The target was the S24 family peptidase of Pantoea dispersa.

Target sequence: MAKGKLMGFPSPAQDYVERQISLDELCITRPSATYFMRSDSHYPAVGILKNSLLVVDSSVRPVNGSLVIASHEGQLFICRLKLSPVASLISLEDCRVLSRFDDGQADEIFGVITYIVSNTAGI

Starting nanobody (VHH), numbered sequentially: QVQLQESGGGLVQPGGSLRLSCAASGLTFSPNLMSWYRQAPGKERELVATTYVESGSTQYADSVKGRFTISRDNAKNTVSLQMNSLKPEDTAVYYCNLVGIEDGWIANYWGQGTQVTVSS

Predicted structure:
Amino acid sequence: MAKGKLMGFPSPAQDYVERQISLDELCITRPSATYFMRSDSHYPAVGILKNSLLVVDSSVRPVNGSLVIASHEGQLFICRLKLSPVASLISLEDCRVLSRFDDGQADEIFGVITYIVSNTAGI
Amino acid sequence: QVQLQESGGGLVQPGGSLRLSCAASGLTFSPNLMSWYRQAPGKERELVATTYVESGSTQYADSVKGRFTISRDNAKNTVSLQMNSLKPEDTAVYYCNLVGIEDGWIANYWGQGTQVTVSS
Repeated sequence: MAKGKLMGFPSPAQDYVERQISLDELCITRPSATYFMRSDSHYPAVGILKNSLLVVDSSVRPVNGSLVIASHEGQLFICRLKLSPVASLISLEDCRVLSRFDDGQADEIFGVITYIVSNTAGI
Repeated sequence: QVQLQESGGGLVQPGGSLRLSCAASGLTFSPNLMSWYRQAPGKERELVATTYVESGSTQYADSVKGRFTISRDNAKNTVSLQMNSLKPEDTAVYYCNLVGIEDGWIANYWGQGTQVTVSS
């Protein structure tokens, strides 16, 4: 390490080598389990703008508070998983319980949203 | 290009039966969800039945439970809806719907619809 560069004045350009960032390498851990969709709505409480790219990983185990893609009544939607007191899918539109997993209706989680990519420039 | 084509609609008397079929052509992926929806004149499109391909779970609208049965043939990528004890309230255009992952993207396809009319 050439010194405490992160705390000082601008360093000479030759003292820094920025690693190239690849969104594929950052966002796609398991390509065979990763898929994409676009949000058709704004969900500002979770940082989603309309047309945001959602990176979904079906191999990630959902936990309490996970943002998931789940089926309900034959369609897919973005919801939050709440595990307590009863494992439930929570609507992002109105924060109501959309589905409870102890109810005999078998809505399914298709994957965990791991990344949201939003274009703030309007395209 | 994926295309869904419904068949089996028609005119039937109350208490009768119909079987709808939905054939998928151009399908290059295995679907995750296959569903039937219906839309009556002046009403919103509503879910009738869904089958989850991997788990085999099914869901039905309350208004059709016990009368309608969704089934699927994995080998042919077809989904069917057996409709028994038909009522005038079941009169609608019935749509096939397929949801899956195509080339890494969520894909959602709809058929053109088939008319079911229940009338004496």

Every structure and binding outcome below was predicted by computation, and none was measured.

## Step 1: Y52S and Q59F

Together, the CDR2 changes Y52S and Q59F were predicted to weaken binding. In the parent sequence, Y52 hydrogen-bonded to target S71 and packed against S71 and E108, while Q59 hydrogen-bonded to target Q105 and D107. The variant could not be placed reliably. Losing either the ring or the amide may have been responsible.

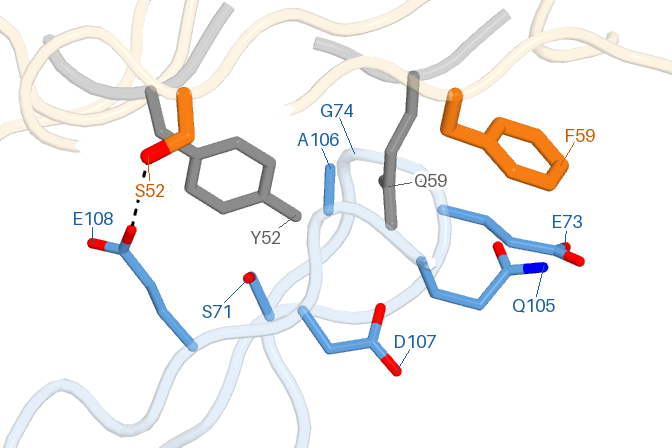
Y52S and Q59F (old side chains gray, new orange) with target residues in blue, including S71, Q105, D107 and E108. Here and below, any dashes link polar atoms that lie close in one sampled model; a bond that most other predictions lack is treated as absent in the text.

## Step 2: N97R

N97R, in CDR3, was predicted to weaken binding sharply. The asparagine had hydrogen-bonded to target Q75, and no dependable arrangement emerged with arginine. The much longer, charged side chain probably did not fit a site suited to a short amide.

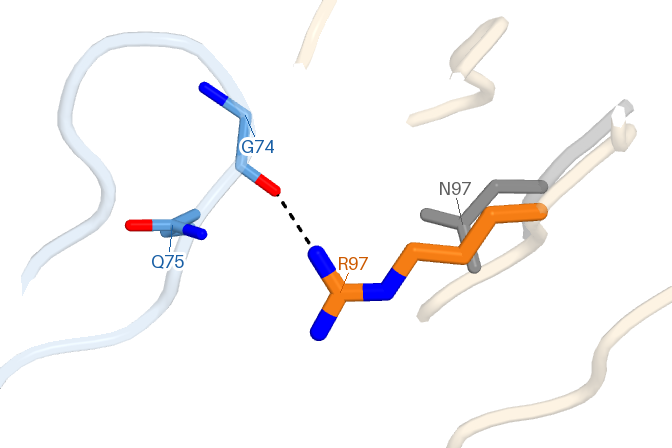
N97R beside target G74 and Q75.

## Step 3: S55N

With S55N in CDR2, predicted binding was far weaker. The serine had formed a hydrogen bond to target E108, and the variant's position on the target was uncertain. Asparagine can also donate hydrogen bonds, so the hydroxyl's reach and geometry may have mattered more than polarity alone.

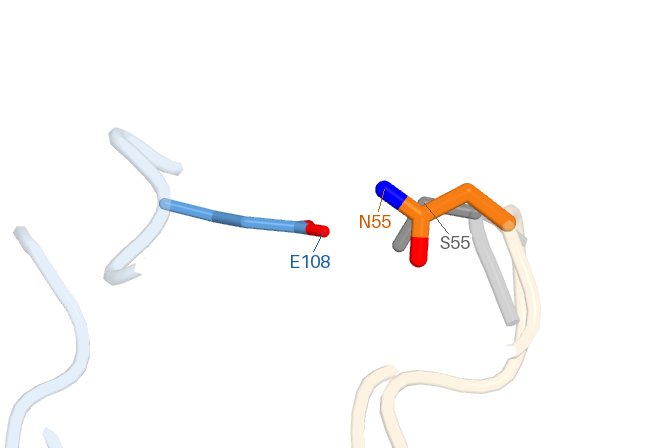
S55N near target E108, with the variant laid onto the parent's pose.

## Step 4: L33D and V99K

Combining L33D in CDR1 with V99K in CDR3 was predicted to weaken binding greatly. L33 had rested against target S71 and F110, and V99 against target L76. No reliable complex was obtained. Burying charges against this largely nonpolar surface was probably costly, although neither change was tested alone.

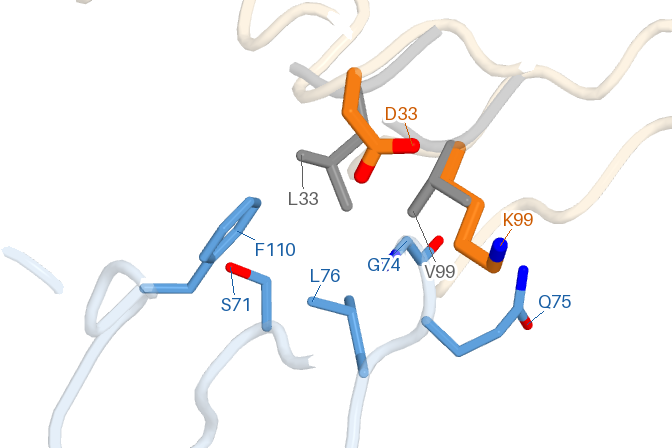
L33D and V99K laid onto the parent's pose, near target S71, L76 and F110.

## Step 5: W105R

The CDR3 change W105R was predicted to strengthen binding. Tryptophan had packed against target F36, M37 and L53. Arginine instead lay along target R38, formed a salt bridge with D40 and hydrogen-bonded to N51. Its long, positively charged side chain apparently reached polar partners that tryptophan had left unused.

Elsewhere, binder G104 gained a backbone hydrogen bond with target R38, and binder P31 met target Y35 and F110. Binder N32, Q59 and I101 lost contacts with target F110, D107 and Y35, respectively. W105R entered the parent sequence.

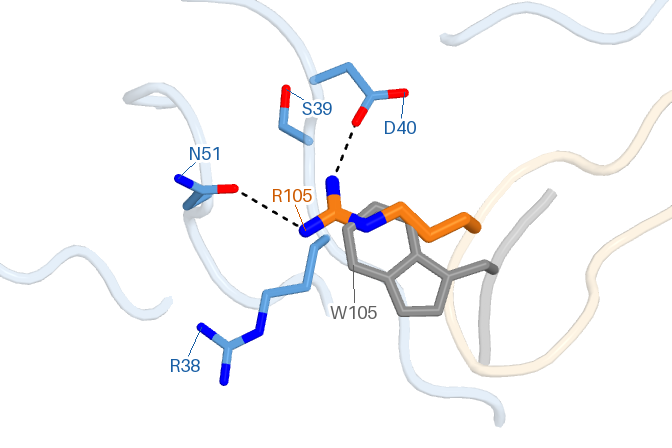
W105R with target R38, S39, D40 and N51, the old binder laid onto the new pose.

## Step 6: V99I

V99I, in CDR3, left predicted binding essentially unchanged. Both side chains packed against target L76, so the extra carbon appeared to add little. Binder N32 gained packing on target L76 and F110 as binder P31 lost its hold on target Y35 and F110. Valine was retained.

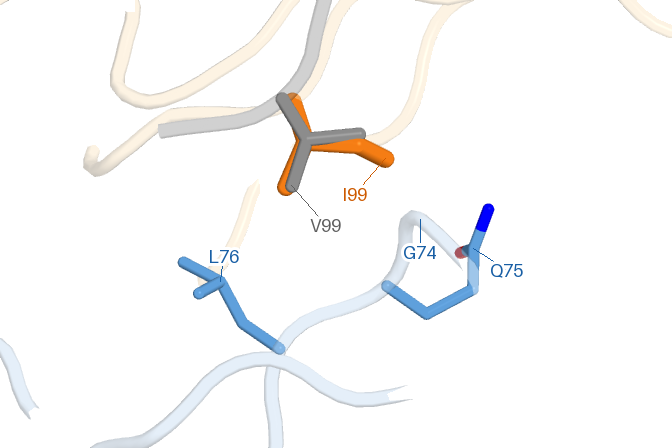
V99I alongside target G74, Q75 and L76.

## Step 7: G100D and G104I

The CDR3 pair G100D and G104I weakened predicted binding severely. G100 had only grazed target L76, whereas G104 shared a backbone hydrogen bond with target R38. The variant had no trustworthy placement. A new charge or a β-branched side chain may have disturbed the loop, but their effects could not be separated.

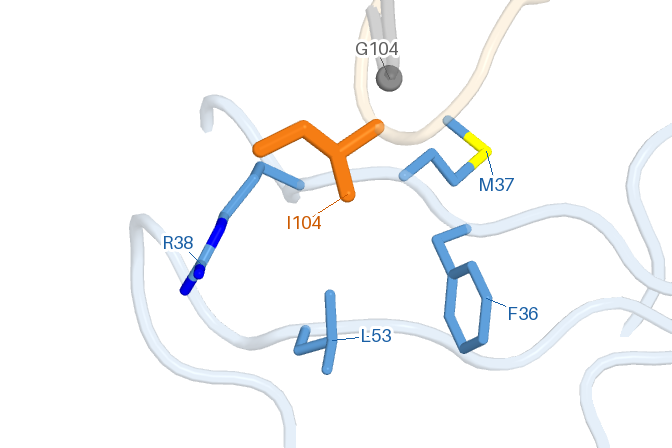
G104I laid onto the parent's pose, with target F36, M37, R38 and L53.

## Step 8: S55K and G100W

Binding was predicted to weaken with S55K in CDR2 and G100W in CDR3. Lysine packed against target E108 without forming a salt bridge, and the serine's hydrogen bond was gone. Tryptophan found no lasting partner. Binder L33 gained packing, while binder P31 and Y52 lost contact with target F110. A nearby opposite charge thus did not guarantee an ion pair, although either change could have caused the decline.

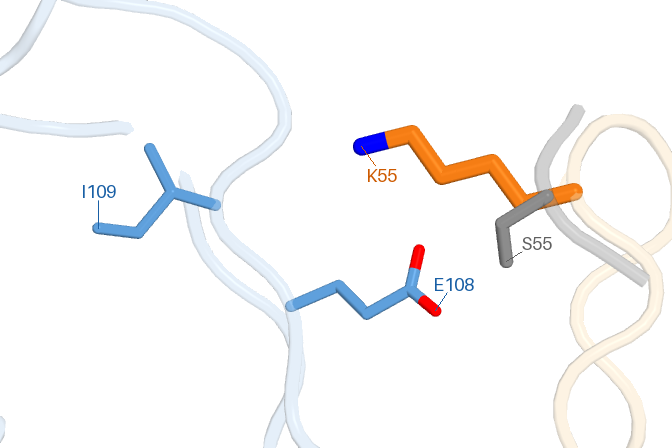
S55K next to target E108 and I109.

## Step 9: I101A

I101A, in CDR3, was predicted to weaken binding substantially. Isoleucine had packed against target M37, and the alanine variant could not be positioned with confidence. A methyl group was probably too small to maintain this hydrophobic contact or support the loop.

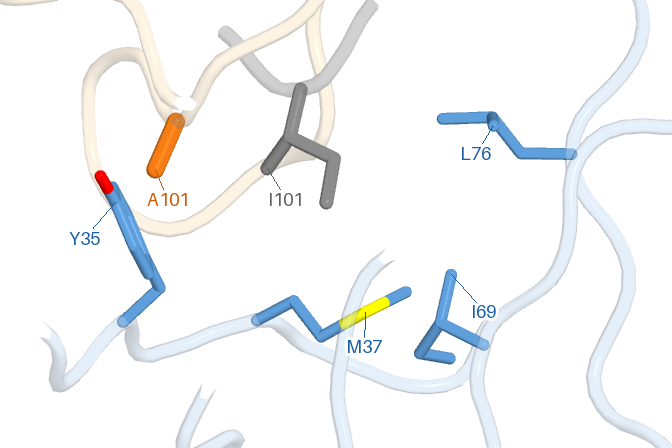
I101A with target Y35, M37, I69 and L76.

## Step 10: P31E

Predicted binding weakened greatly with P31E in CDR1. Proline had lain against target Y35 and F110, whereas glutamate kept only Y35. Other variants lost these proline contacts without penalty, so a carboxylate beside aromatic rings, or a less rigid loop, was the likelier cause.

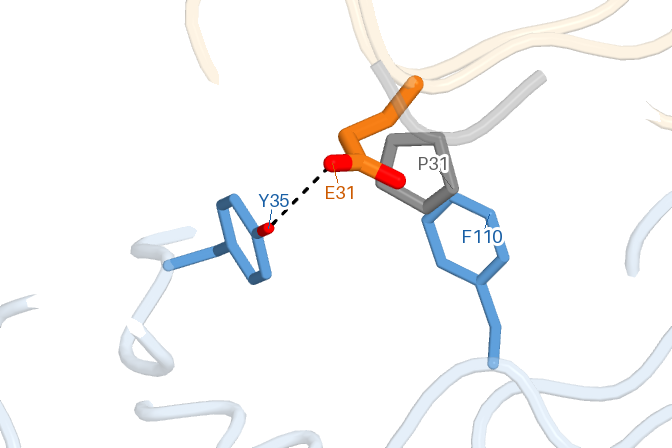
P31E near target Y35 and F110.

## Step 11: S35Q and Y52R

S35Q in CDR1 and Y52R in CDR2 together made little difference to predicted binding. Glutamine hydrogen-bonded to the backbone of target G74, which serine had scarcely reached. Arginine kept tyrosine's bond to the target A106 backbone and added a salt bridge with E108, but gave up contacts with S71 and F110. Binder Y37 also lost its hydrogen bond to target Q75. Gains and losses may have cancelled, and neither change was kept.

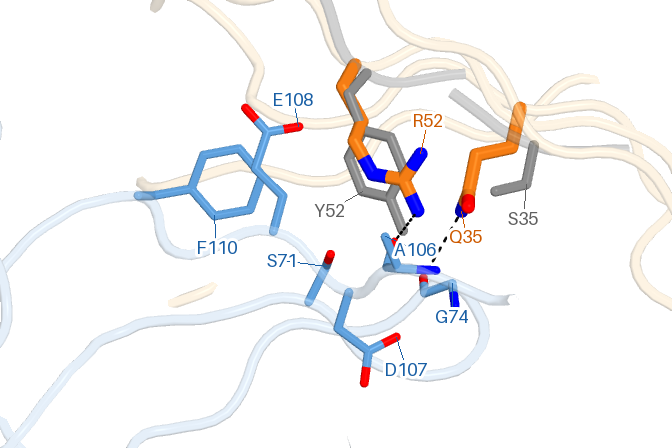
Y52R and S35Q with target residues including S71, G74, A106 and E108.

## Step 12: N32L

In CDR1, N32L was predicted to strengthen binding. Asparagine had only brushed target F110, while leucine packed against the ring, plausibly because a nonpolar side chain suited it better. Neighbouring binder L33 gained packing on target Q75 and L76, and binder P31 released target Y35 and F110. The parent sequence now carried N32L and W105R.

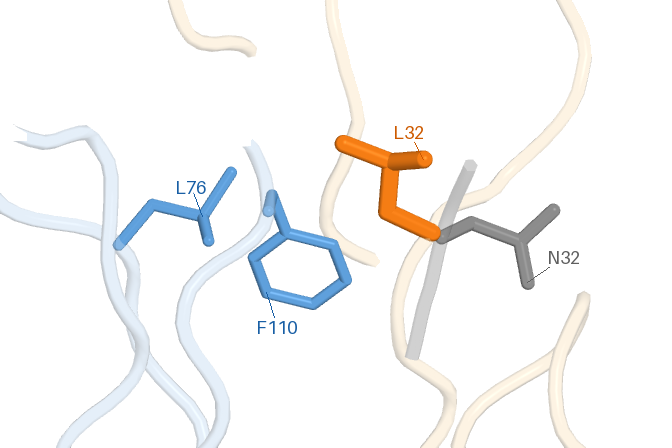
N32L beside target L76 and F110.

## Step 13: T58L

No appreciable change in binding was predicted for T58L in CDR2. Threonine and leucine both made only glancing contact with target A106, suggesting that this position was too peripheral to benefit from added hydrophobicity. The change was not adopted.

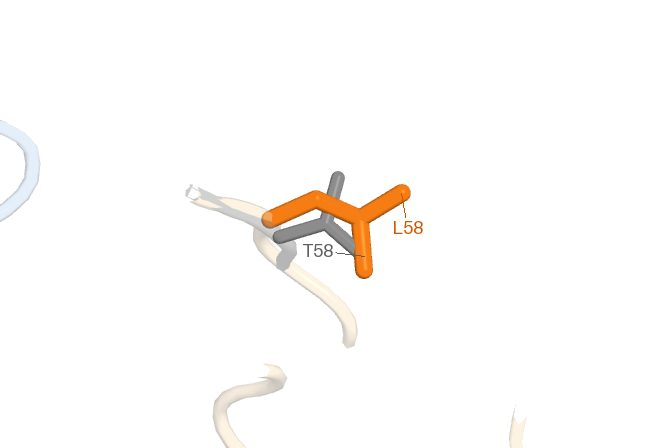
T58L, with no target residue near enough to be drawn.

## Step 14: I101Y and R105N

I101Y and R105N, both in CDR3, were predicted to weaken binding. Tyrosine packed on target Y35 in place of M37. Asparagine merely skimmed target F36, lacking arginine's interactions with R38, D40 and N51, and binder L33 lost packing on target Q75 and L76. The missing salt bridge was a plausible cause, but the bulkier residue at binder position 101 may have contributed.

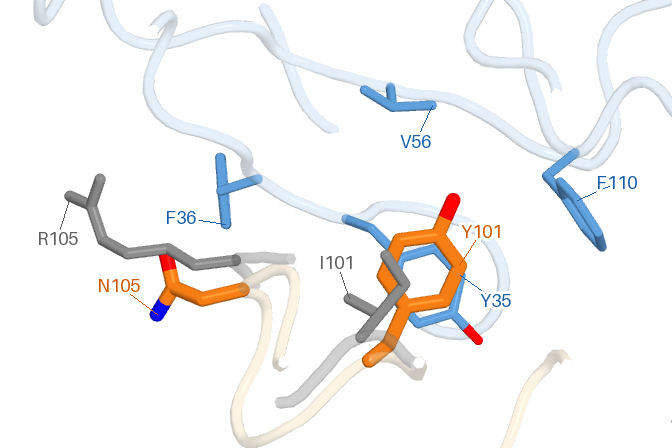
I101Y and R105N with target Y35, F36, V56 and F110, the old binder laid onto the new pose.

## Step 15: T50H

The CDR2 change T50H was predicted to weaken binding markedly. Both residues made only marginal contact with target G74, so the contacts did not explain the result.

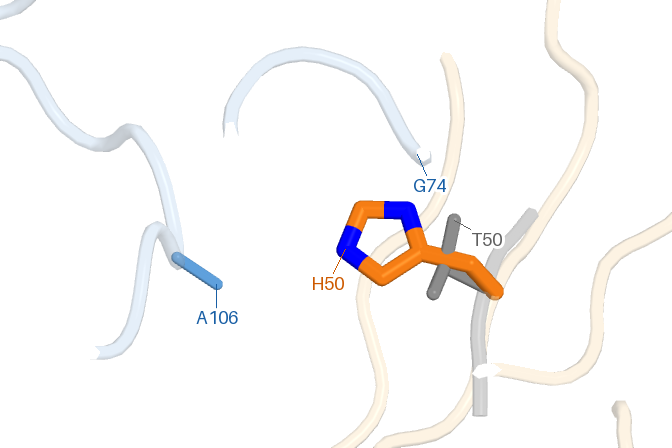
T50H near target G74 and A106.

## Step 16: I101V

With I101V in CDR3, predicted binding stayed about level. Valine preserved the packing on target M37, although binder L33 lost packing on target Q75 and L76. Set against I101A, this suggested that a branched aliphatic side chain sufficed where alanine did not. The parent sequence kept isoleucine.

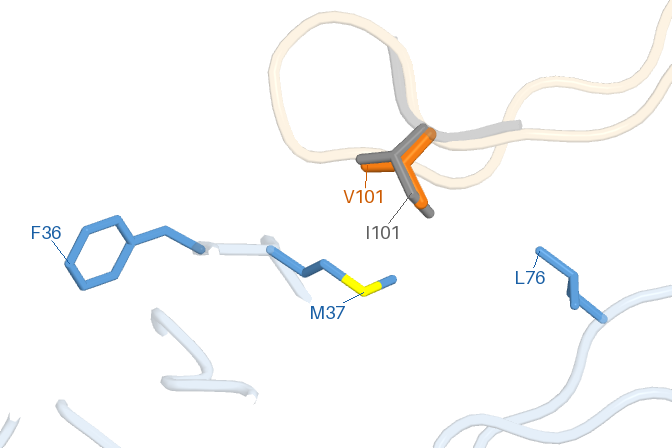
I101V with target F36, M37 and L76.

## Step 17: E54P and G104F

Pairing E54P in CDR2 with G104F in CDR3 was predicted to strengthen binding. Phenylalanine retained the backbone hydrogen bond with target R38 and added packing on F36 and M37, a surface once covered by binder W105. Binder I101 gained contact with target F110, while binder Y52 lost its interactions with target S71 and its bond to the A106 backbone.

Neither residue at binder position 54 touched the target consistently. The aromatic packing offered one explanation, but proline could also have helped by shaping CDR2. Both changes were carried forward.

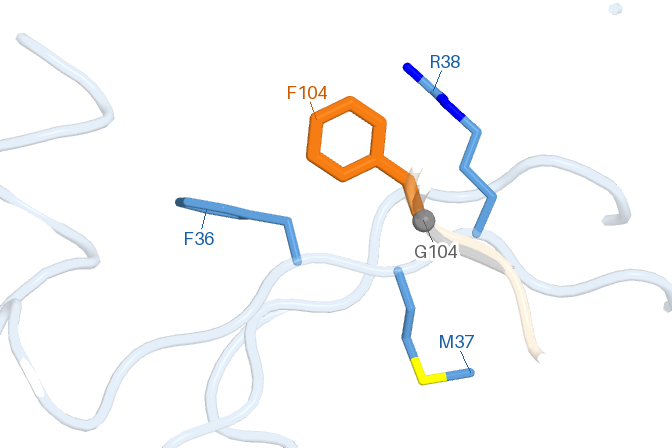
G104F alongside target F36, M37 and R38.

## Step 18: L32I

L32I, in CDR1, was predicted to leave binding much the same. Isoleucine kept leucine's packing on target F110 and also reached L76, while binder I101 gained contact with target Y35. Either aliphatic residue seemed adequate, and leucine remained.

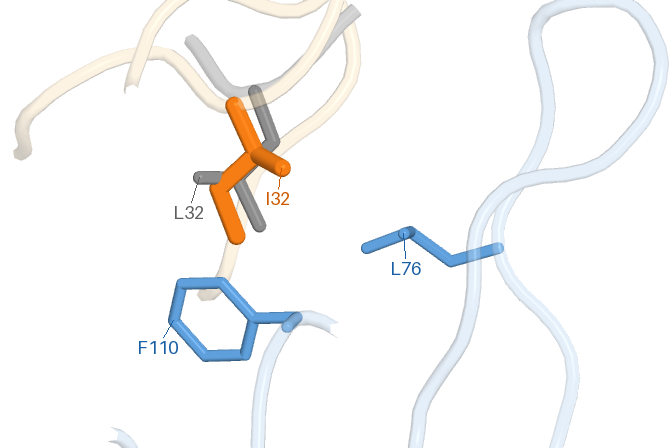
L32I next to target L76 and F110.

## Final design

The best design carried N32L, E54P, G104F and W105R. Its interface was modelled with confidence, and it was predicted to bind far more strongly than the starting nanobody.

Final sequence: QVQLQESGGGLVQPGGSLRLSCAASGLTFSPLLMSWYRQAPGKERELVATTYVPSGSTQYADSVKGRFTISRDNAKNTVSLQMNSLKPEDTAVYYCNLVGIEDFRIANYWGQGTQVTVSS

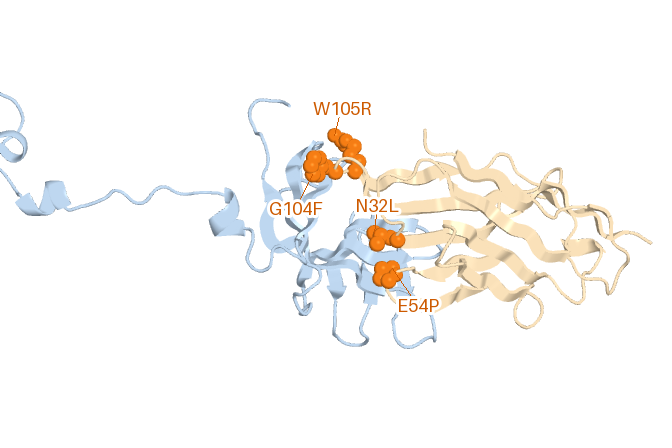
The final complex, with the target pale blue, the binder pale orange and side chains differing from the start as orange spheres.

The predictions favored a binder that covered target F36, M37, L76 and F110 with nonpolar side chains. This meant leucine or isoleucine at binder position 32, valine or isoleucine at 99 and 101, and the original L33 and I106. Phenylalanine at 104, tested only alongside P54, extended this cover while keeping the backbone bond to target R38.

Among the polar contacts, the predictions favored arginine at binder position 105 for target D40 and N51, serine at 55 for target E108, and asparagine at 97 for target Q75. Binder Y37 and N108 also bonded to target Q75 but were never varied, while binder Y52 and Q59 met target E108 and Q105 and were varied only in pairs.

The predictions disfavored the larger residues tried at binder positions 50, 55 and 97, alanine at 101, and glutamate at 31. Paired changes that placed charges at 33, 99 or 100, near the target's hydrophobic surface, also fared poorly. Added charge was favored only where it found a salt-bridge partner, and even that did not always improve predicted binding.